# Fitting an antibody to a bacterial Bro-N domain protein

The starting design is an antibody Fv set against loops of a bacterial Bro-N domain-containing protein. All structures and binding effects here are computed, and only experiments could confirm them.

Target: MSELQVFSNAEFGSVRSITVNGEPYFVGKDVAEILGYANTRDALAKHVDEEDRMDGVAIRDSIGREQTPVLINESGLYSLILSSKLPFAKRFKRWVTSEVLPAIERGN

Starting design: VH: QVQLVQSGAEVVKPGASVKVSCKASGYTFTKYLMHWVRQAPGQGLEWIGSIWPGERDTNYAQKFQGRATLTVDTSISTAYMELSRLRSDDTAVYYCTRPDKRNPSYLEVWGKGTTVTVSS VL: DIVMTQTPLSLSVTPGQPASISCKSSQSLLENSDYDYLSWYLQKPGQSPQSLIYKVSNRLSGVPDRFSGSGSGTDFTLKISRVEAEDVGVYYCGQKSQTPMTFGSGTKVEIK

The two are predicted to dock like this:
């Protein structure tokens, strides 16, 4: 089971991230919620290309509970950002690129 | 074309170990999860475990924890399943199977199977 | 572990007639996952299993449209609208919503 990381920001909230086979993935629901999509499952299906999603990978939370959420890669994350009308979507992108992704890279 | 080529049939004695190989071709070996599933004669399918070949992260069904060992040699794109302390009820066909990359919830490509017979 | 129960255990079908296979899980496949990760496999005589359907209803490329899957939560169905000779074999449902991956006991489909 790959290690789960939680990245928190006072403006956006929290996003769960996991490295799968050396590549960073994000819990798609967390990203969609931050970006204000009312139906997160629908947003992922509509805006994230199939090649940028990964289904059926179990992750464990901090209390050991197993979950199997939809995961999205960096490209999938940007697809949700580009589709969002929220003014802070650009700030969220900057936070991910300047803080979240570099921290994941250093931990690898 | 994607292929999984498994090692040949084995006849082994109770208490021994067996190691089955699965050579992958036609795709990037380290980018896909590899599963092992067995099928006893006249029975259904039973999941043994999985391995991420790049990270070597393994996961086992509880029944096989401590008896099964999944490994890889990425230089030759080959996965291995070793099962120790064999019993007669370990007689089965053992499959390696690769899921889809994006939807690893289903098993897309299957080897032809390796028959392991545990006999006194 | 999630137990997958298939019914019937065998079917004998006149060519061209429909067939229906039920798969029931001992607990909801949505309890800790975003989707019902329920797949269907066919094992033709003397062959390895092959995947037909993933995530309940999604046919793989090359699978005829006479195969359809449906269901949610605990109850799932595979339907074959018109059974053909090439459809003979044992059908398995399998789940990966929760570790360990588990399979139904199989449904053998034969032509009468």
């Amino acid at each position: 089971m790959s290690e789960l990381q939680v990245f928190s920001n006072a403006e956006f909230g929290s996003v769960r991230s996991i490295t799968v086979n050396g590549e960073p993935y994000f819990v798609g629901k967390d990203v969609a919620e931050i970006l204000g999509y009312a139906n997160t499952r629908d947003a992922l299906a509509k805006h994230v290309d199939e090649e940028d999603r990964m289904d059926g990978v179990a992750i464990r939370d901090s209390i050991g509970r197993e979950q199997t959420p939809v995961l999205i890669n960096e490209s999938g994350l940007y697809s949700l950002i580009l589709s969002s009308k929220l003014p802070f979507a650009k700030r969220f992108k900057r936070w991910v690129t300047s803080e979240v992704l570099p921290a994941i890279e250093r931990g690898n | 074309q994607v292929q999984l080529v498994q090692s040949g049939a084995e006849v082994v004695k109770p208490g021994a170990s067996v190691k089955v190989s699965c050579k992958a071709s036609g795709y990037t070996f380290t980018k896909y999860l590899m599963h092992w599933v067995r099928q006893a004669p006249g029975q259904g399918l039973e999941w043994i475990g999985s391995i991420w070949p790049g990270e070597r992260d393994t996961n086992y069904a509880q029944k096989f924890q401590g008896r099964a060992t999944l490994t890889v040699d990425t230089s030759i794109s080959t996965a291995y399943m070793e099962l120790s302390r064999l019993r007669s009820d370990d007689t089965a066909v053992y499959y390696c199977t690769r899921p889809d990359k994006r939807n690893p919830s289903y098993l897309e490509v299957w080897g032809k199977g390796t028959t392991v017979t545990v006999s006194s | 572990d999630i137990v997958m129960t298939q019914t019937p255990l065998s079917l004998s079908v006149t060519p061209g007639q429909p067939a229906s296979i039920s798969c029931k899980s001992s607990q909801s496949l949505l309890e800790n996952s975003d989707y019902d990760y329920l797949s269907w496999y066919l094992q033709k005589p003397g062959q390895s299993p092959q995947s037909l359907i993933y995530k309940v209803s999604n046919r793989l490329s090359g699978v005829p449209d006479r195969f359809s899957g449906s269901g949610s939560g605990t109850d799932f169905t595979l339907k074959i609208s018109r059974v053909e000779a090439e459809d003979v074999g044992v059908y398995y449902c399998g789940q990966k919503s929760q570790t360990p991956m588990t399979f139904g006991s199989g449904t053998k489909v034969e032509i009468k």

Residues are numbered sequentially along each chain. The heavy-chain CDR-H2 loop lies against target Met1 and Asn21, while CDR-H3 runs from target Glu50 to Asp55. The light-chain loops cover target Arg41, Asp55, Gly56 and Glu66 through Val70. Each round mutates the reference, the best design so far.

## Round 1

Problem: Heavy-chain Glu55 hydrogen-bonds to the backbone of target Asn21 and Gly22; light-chain framework Tyr54 grazes target Glu50. What happens with aspartate in place of Glu55 and histidine in place of Tyr54?

Solution: The pair is predicted to be helpful and becomes the reference. Aspartate keeps both bonds, histidine makes no lasting contact, and heavy-chain Trp52 and Gly54 gain contacts with target Met54 and Asn21, respectively. The shorter acid may draw the loop closer.

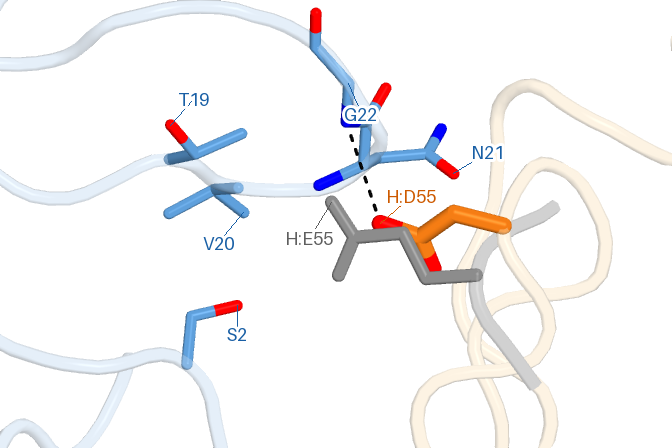
Aspartate in place of heavy-chain Glu55 near target Asn21 and Gly22, with the old side chain gray, the new orange and the target blue. Here and below, any dashes link polar atoms that lie close in one sampled model; some don't hold up in repeat predictions, and the text doesn't count them.

## Round 2

Problem: Heavy-chain Gly54 bonds through its backbone to target Asn21, heavy-chain Asp57 bonds to target Met1 and Ser2, and light-chain Gln98 brushes target Glu66. How do lysine in place of Gly54, asparagine in place of Asp57 and lysine in place of Gln98 fare?

Solution: Computed binding hardly moves, and the reference stays. Heavy-chain Lys54 adds packing against target Asn21, while Asn57 only rests on target Met1. Gains and losses may cancel.

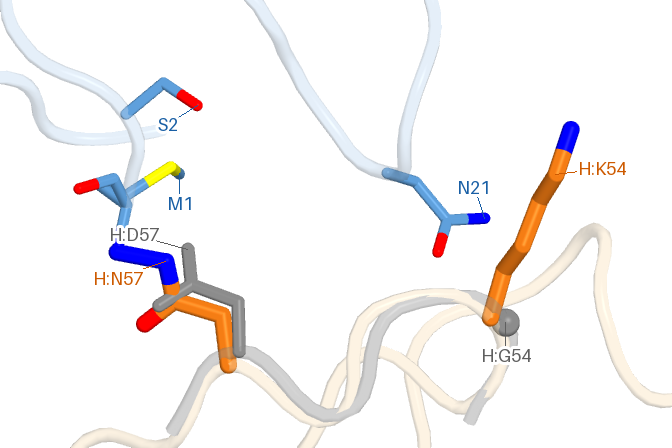
Heavy-chain Lys54 and Asn57 with target Met1, Ser2 and Asn21.

## Round 3

Problem: Light-chain Asn32 contacts target Arg65 through Thr68, and light-chain Tyr37 lies against target Asp55, Gly56 and Thr68. What follows from glutamine in place of Asn32 and serine in place of Tyr37?

Solution: Computed binding goes down, so neither is kept. Glutamine bonds only to target Thr68, and serine, probably too short to replace the ring, loses steady contact.

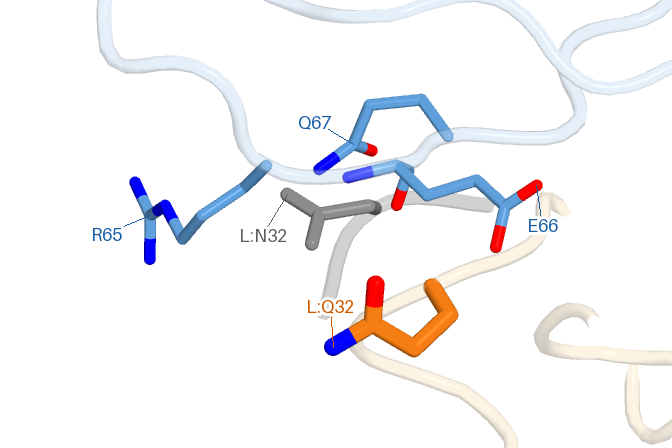
Light-chain Gln32 beside target Arg65, Glu66 and Gln67.

## Round 4

Problem: Heavy-chain Trp52 covers target Val20, Asn21 and Met54; heavy-chain Asn59 skims target Met1. Light-chain Asp34 salt-bridges target Lys29 and bonds to target Arg41, Thr68 and Val70. What about leucine in place of Trp52, methionine in place of Asn59 and isoleucine in place of Asp34?

Solution: The set is predicted to be very harmful and is dropped. No reliable binding arrangement emerges. Losing the broad ring, the charge or both could be responsible.

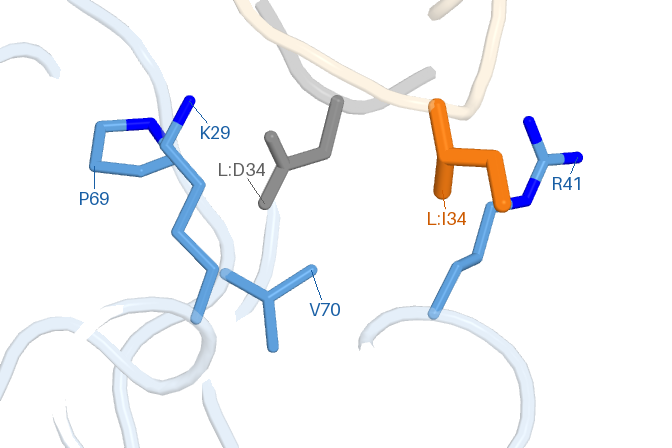
Light-chain Ile34, overlaid on the reference pose, with target Lys29, Arg41 and Val70.

## Round 5

Problem: Heavy-chain Asp55 holds target Asn21 and Gly22, while heavy-chain Ser105 grazes target Asp55 and Gly56, where light-chain Tyr37 sits. What comes of asparagine in place of heavy-chain Asp55, lysine in place of Ser105 and isoleucine in place of Tyr37?

Solution: These mutations are predicted to destabilize the complex severely and are discarded. The antibody's placement becomes uncertain. Isoleucine lacks tyrosine's reach and hydroxyl, which may contribute.

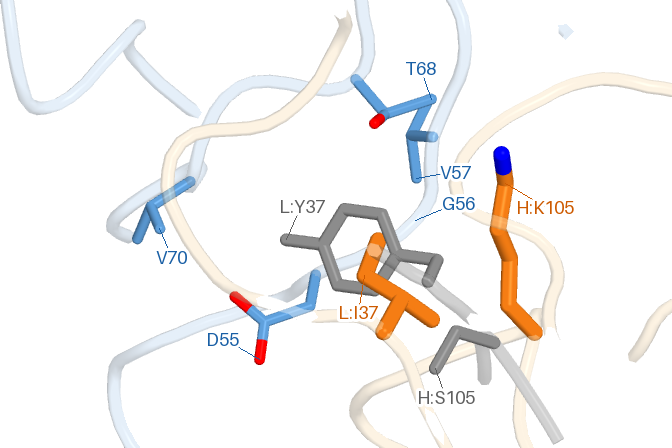
Light-chain Ile37 and heavy-chain Lys105 near target Asp55, Gly56 and Thr68.

## Round 6

Problem: Heavy-chain Pro104 rests on target Met54 and Asp55. Light-chain Asp34 pairs with target Lys29, and light-chain Tyr37 touches target Asp55. What is the effect of histidine in place of Pro104, asparagine in place of Asp34 and aspartate in place of Tyr37?

Solution: Computed binding goes down steeply, and the reference stands. No trustworthy structure results, but the charges suggest a reason: one acid vanishes beside a target lysine, and another appears beside a target aspartate.

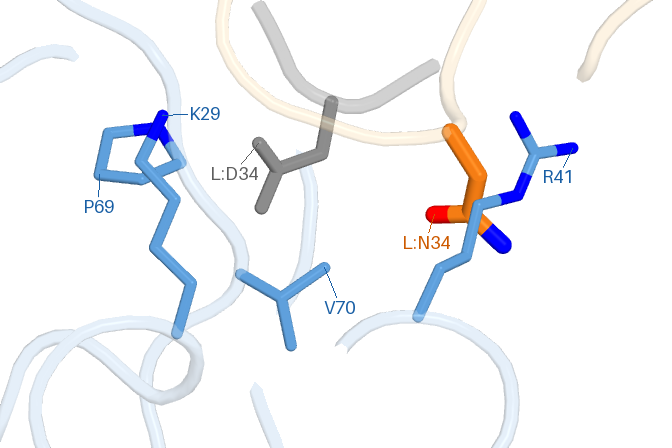
Light-chain Asn34, overlaid on the reference pose, with target Lys29, Arg41 and Val70.

## Round 7

Problem: Light-chain Ser33 and Ser97 both bond to target Thr68, while light-chain Asp34 links target Lys29, Arg41 and Val70. How does the design respond to tyrosine in place of Ser33, serine in place of Asp34 and lysine in place of Ser97?

Solution: The combination is predicted to be harmful and is set aside. Tyrosine reaches target Lys29, Arg41 and Pro69, but the new serine and lysine make only glancing contact. The ring apparently cannot repay the lost polar bonds.

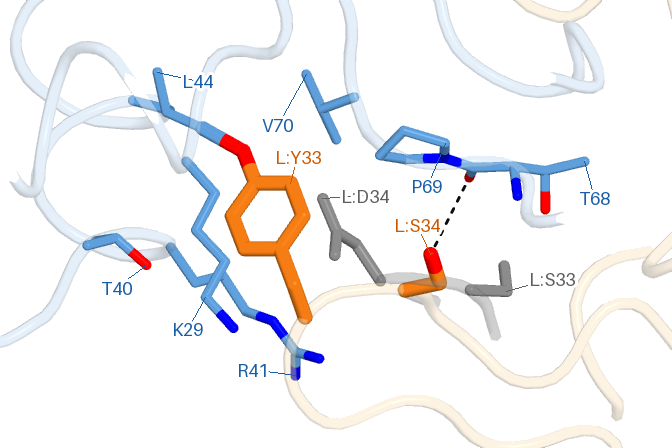
Light-chain Tyr33 and Ser34 among target Lys29, Arg41, Thr68 and Pro69.

## Round 8

Problem: Heavy-chain Gly54 and Asp55 bond to target Asn21, and heavy-chain Asn103 leans on target Asp55. What results from serine in place of Gly54, asparagine in place of heavy-chain Asp55 and aspartate in place of Asn103?

Solution: The trio is predicted to destabilize the complex and is not kept. Serine bonds to target Asn21, but the new asparagine loses its hold. Heavy-chain Asp103 sits against target Asp55, where like charges probably repel.

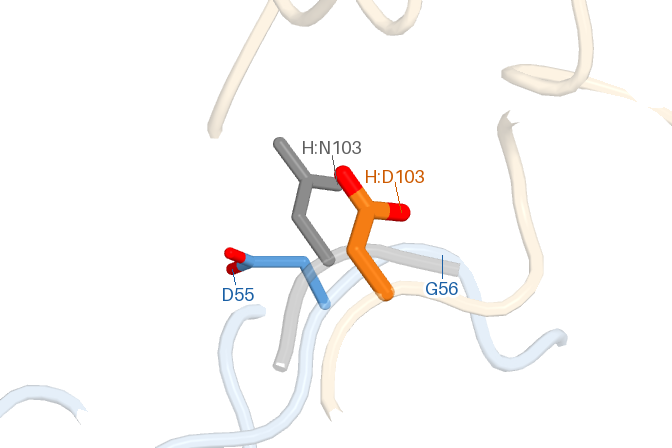
Heavy-chain Asp103 beside target Asp55 and Gly56.

## Round 9

Problem: Heavy-chain Asn103 and Pro104 touch target Asp55; light-chain Lys55 salt-bridges it, close to target Arg53. What do tyrosine in place of Asn103, lysine in place of Pro104 and arginine in place of Lys55 do?

Solution: Computed binding goes down, leaving the reference unchanged. Arginine retains the bridge and lysine spreads over target Met54, Gly56 and Val57, but tyrosine makes little contact. Heavy-chain Arg102 gains a bridge to target Asp55 yet nears target Arg53, a possible repulsion.

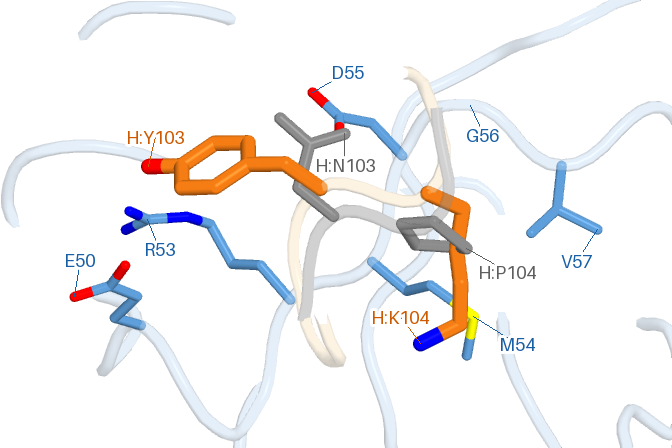
Heavy-chain Tyr103 and Lys104 with target Arg53 through Val57.

## Round 10

Problem: Heavy-chain Arg102 lies against target Glu50 and Glu51, light-chain Asn32 contacts target Arg65 through Thr68, and light-chain Gln98 brushes target Glu66. What about lysine in place of Arg102, tyrosine in place of Asn32 and isoleucine in place of Gln98?

Solution: This set is predicted to be harmful and is dropped. Isoleucine settles against target Glu66, but lysine loses target Glu50 and tyrosine keeps only a backbone bond to target Thr68. As in round 3, a larger residue seems to suit light-chain position 32 poorly.

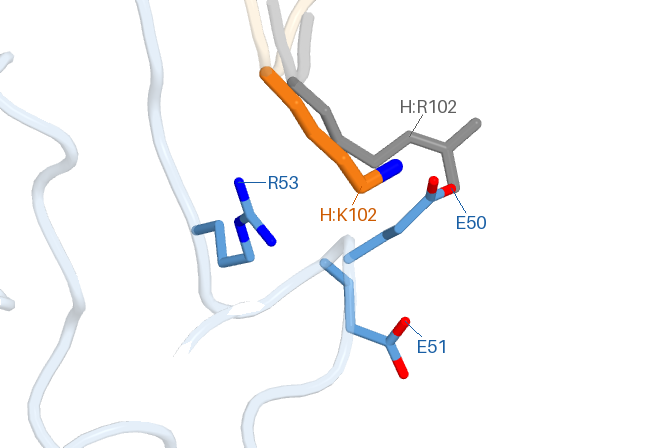
Heavy-chain Lys102 near target Glu50, Glu51 and Arg53.

## Round 11

Problem: Heavy-chain Asp57 bonds to target Met1 and Ser2, heavy-chain Arg102 meets target Glu50, Glu51 and Asp55, and light-chain Lys55 salt-bridges target Asp55. What follows from asparagine in place of Asp57, tyrosine in place of Arg102 and leucine in place of Lys55?

Solution: Computed binding goes down sharply, so nothing carries forward. The contacts cannot be placed reliably. Since round 2 tolerated the asparagine, removing two positive charges from an acidic patch is the likelier cause.

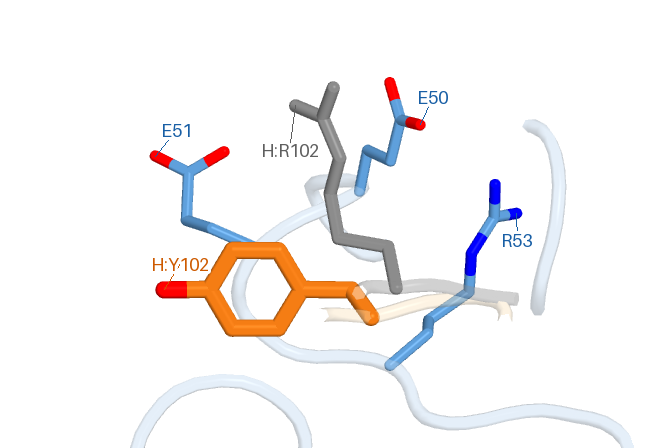
Heavy-chain Tyr102 near target Glu50, Glu51 and Arg53.

## Round 12

Problem: Heavy-chain Asp57 bonds to target Met1 and Ser2, heavy-chain Asp100 has no lasting target contact, and light-chain Gln98 brushes target Glu66. What happens with asparagine in place of Asp57, proline in place of Asp100 and lysine in place of Gln98?

Solution: The trio is predicted to stabilize the complex greatly and becomes the reference. Asparagine only rests on target Met1, and heavy-chain Lys31 gains a salt bridge to target Glu23. Direct contacts explain little. The other two mutations appeared in round 2, so proline may matter, perhaps by stiffening CDR-H3 or removing negative charge, though it is never tested alone.

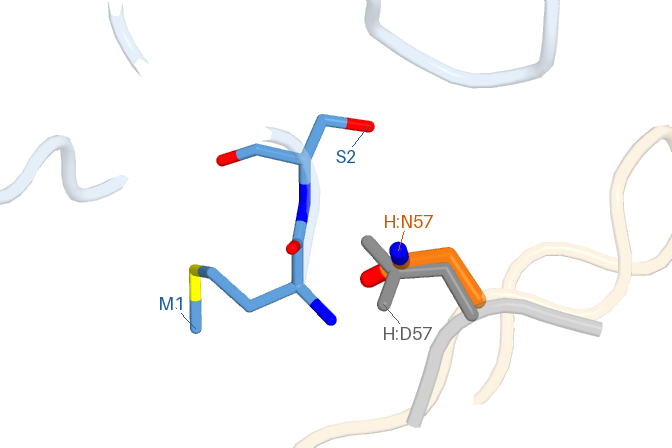
Heavy-chain Asn57 beside target Met1 and Ser2.

## Round 13

Problem: Heavy-chain Thr30 and Asp55 bond to target Asn21, and heavy-chain Pro104 now touches target Met54 and Val57. How do isoleucine in place of Thr30, threonine in place of heavy-chain Asp55 and alanine in place of Pro104 fare?

Solution: They are predicted to be harmless, and the reference stays. Isoleucine preserves the backbone bond, while threonine only packs against target Asn21. Alanine, which unlike proline has a backbone NH, bonds to the backbone of target Asp55, possibly compensating.

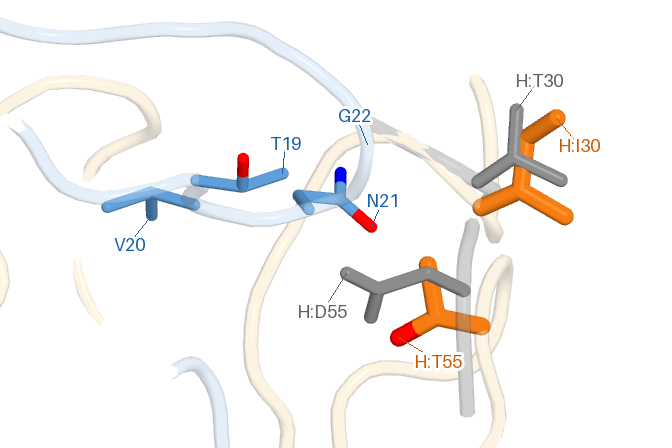
Heavy-chain Ile30 and Thr55 around target Asn21 and Gly22.

## Round 14

Problem: Heavy-chain Gly54 bonds to target Asn21; light-chain Asp36 has no steady target partner. What comes of lysine in place of Gly54 and glutamate in place of Asp36?

Solution: Computed binding is about level, so neither is adopted. Glutamate finds no partner either. Heavy-chain Lys54 salt-bridges target Glu23 while heavy-chain Lys31 lets go of it, apparently an even trade.

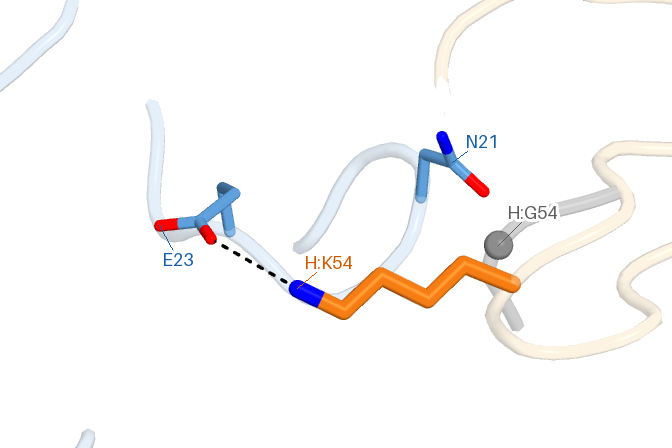
Heavy-chain Lys54 with target Asn21 and Glu23.

## Round 15

Problem: Heavy-chain Pro53 skims target Asn21, and light-chain Asp34 engages target Lys29, Arg41, Pro69 and Val70. What results from lysine in place of Pro53 and tyrosine in place of Asp34?

Solution: The pair is predicted to be very harmful and is discarded. No dependable pose emerges. Every replacement of light-chain Asp34 accompanies a predicted loss, suggesting its small acidic side chain matters, though losing proline could also unsettle CDR-H2.

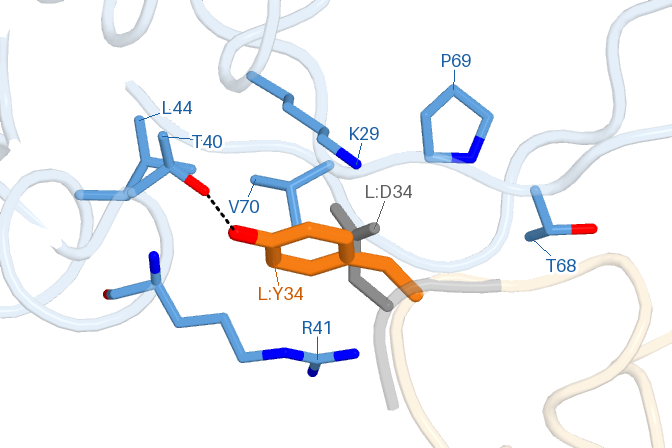
Light-chain Tyr34 with target Lys29, Arg41, Pro69 and Val70.

## Round 16

Problem: Heavy-chain Thr58 grazes target Met1, heavy-chain Arg102 bonds to target Tyr25, Glu51 and Asp55, and heavy-chain Pro104 touches target Met54 and Val57. What do lysine in place of Thr58, glutamine in place of Arg102 and isoleucine in place of Pro104 do?

Solution: Computed binding goes up, and this becomes the reference. Glutamine bonds to the backbone of target Glu51, Arg53 and Asp55. Isoleucine adds a backbone bond to target Asp55 and covers target Gly56 and Val57, while lysine stays peripheral. Closer backbone pairing plausibly explains the gain.

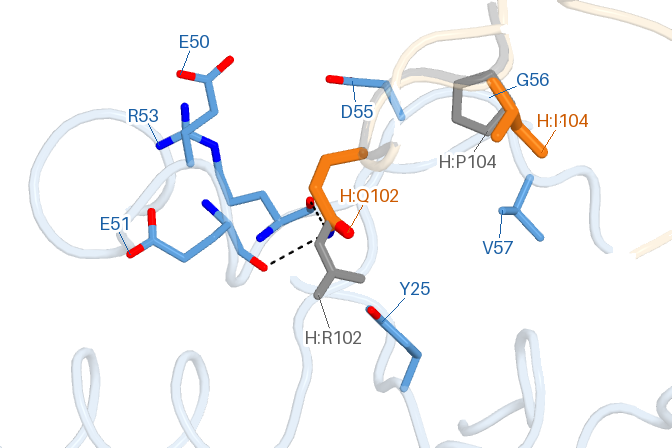
Heavy-chain Gln102 and Ile104 along target Glu51, Arg53 and Asp55 through Val57.

## What this target wants

The best design combines the mutations of rounds 1, 12 and 16. Its computed binding is far above that of the start, and its interface is confidently modelled.

Final design: VH: QVQLVQSGAEVVKPGASVKVSCKASGYTFTKYLMHWVRQAPGQGLEWIGSIWPGDRNKNYAQKFQGRATLTVDTSISTAYMELSRLRSDDTAVYYCTRPPKQNISYLEVWGKGTTVTVSS VL: DIVMTQTPLSLSVTPGQPASISCKSSQSLLENSDYDYLSWYLQKPGQSPQSLIHKVSNRLSGVPDRFSGSGSGTDFTLKISRVEAEDVGVYYCGQKSKTPMTFGSGTKVEIK

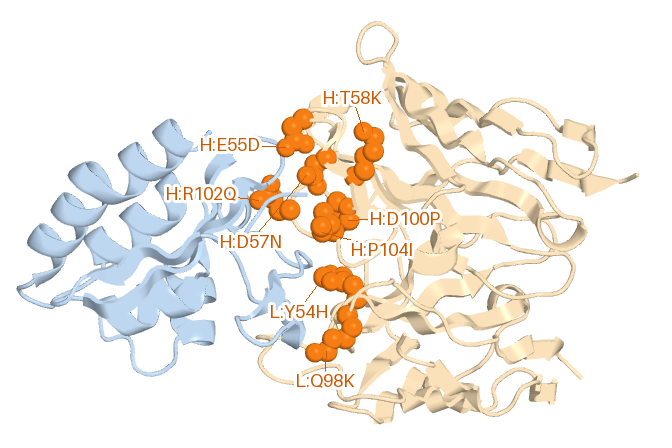
The final complex, with the target pale blue, the antibody pale orange and side chains that differ from the start as orange spheres.

Because mutations come in groups, preferences at single positions are inferences. Around target Asn21, the predictions favor the broad ring of heavy-chain Trp52 and a short hydrogen-bonding residue at heavy-chain 55, with aspartate preferred. Along target Glu51 through Val57, they favor polar glutamine at heavy-chain 102, neutral asparagine at 103 and nonpolar isoleucine at 104, supported by proline at 100.

Target Asp55 is best met by light-chain Lys55 and Tyr37. Around target Arg41 and Thr68 through Val70, the predictions favor small polar residues: light-chain Asn32, Ser33 and especially Asp34. They disfavor placing acids beside target Asp55, removing its lysine partner, enlarging light-chain Asn32, shrinking light-chain Tyr37 or replacing light-chain Asp34.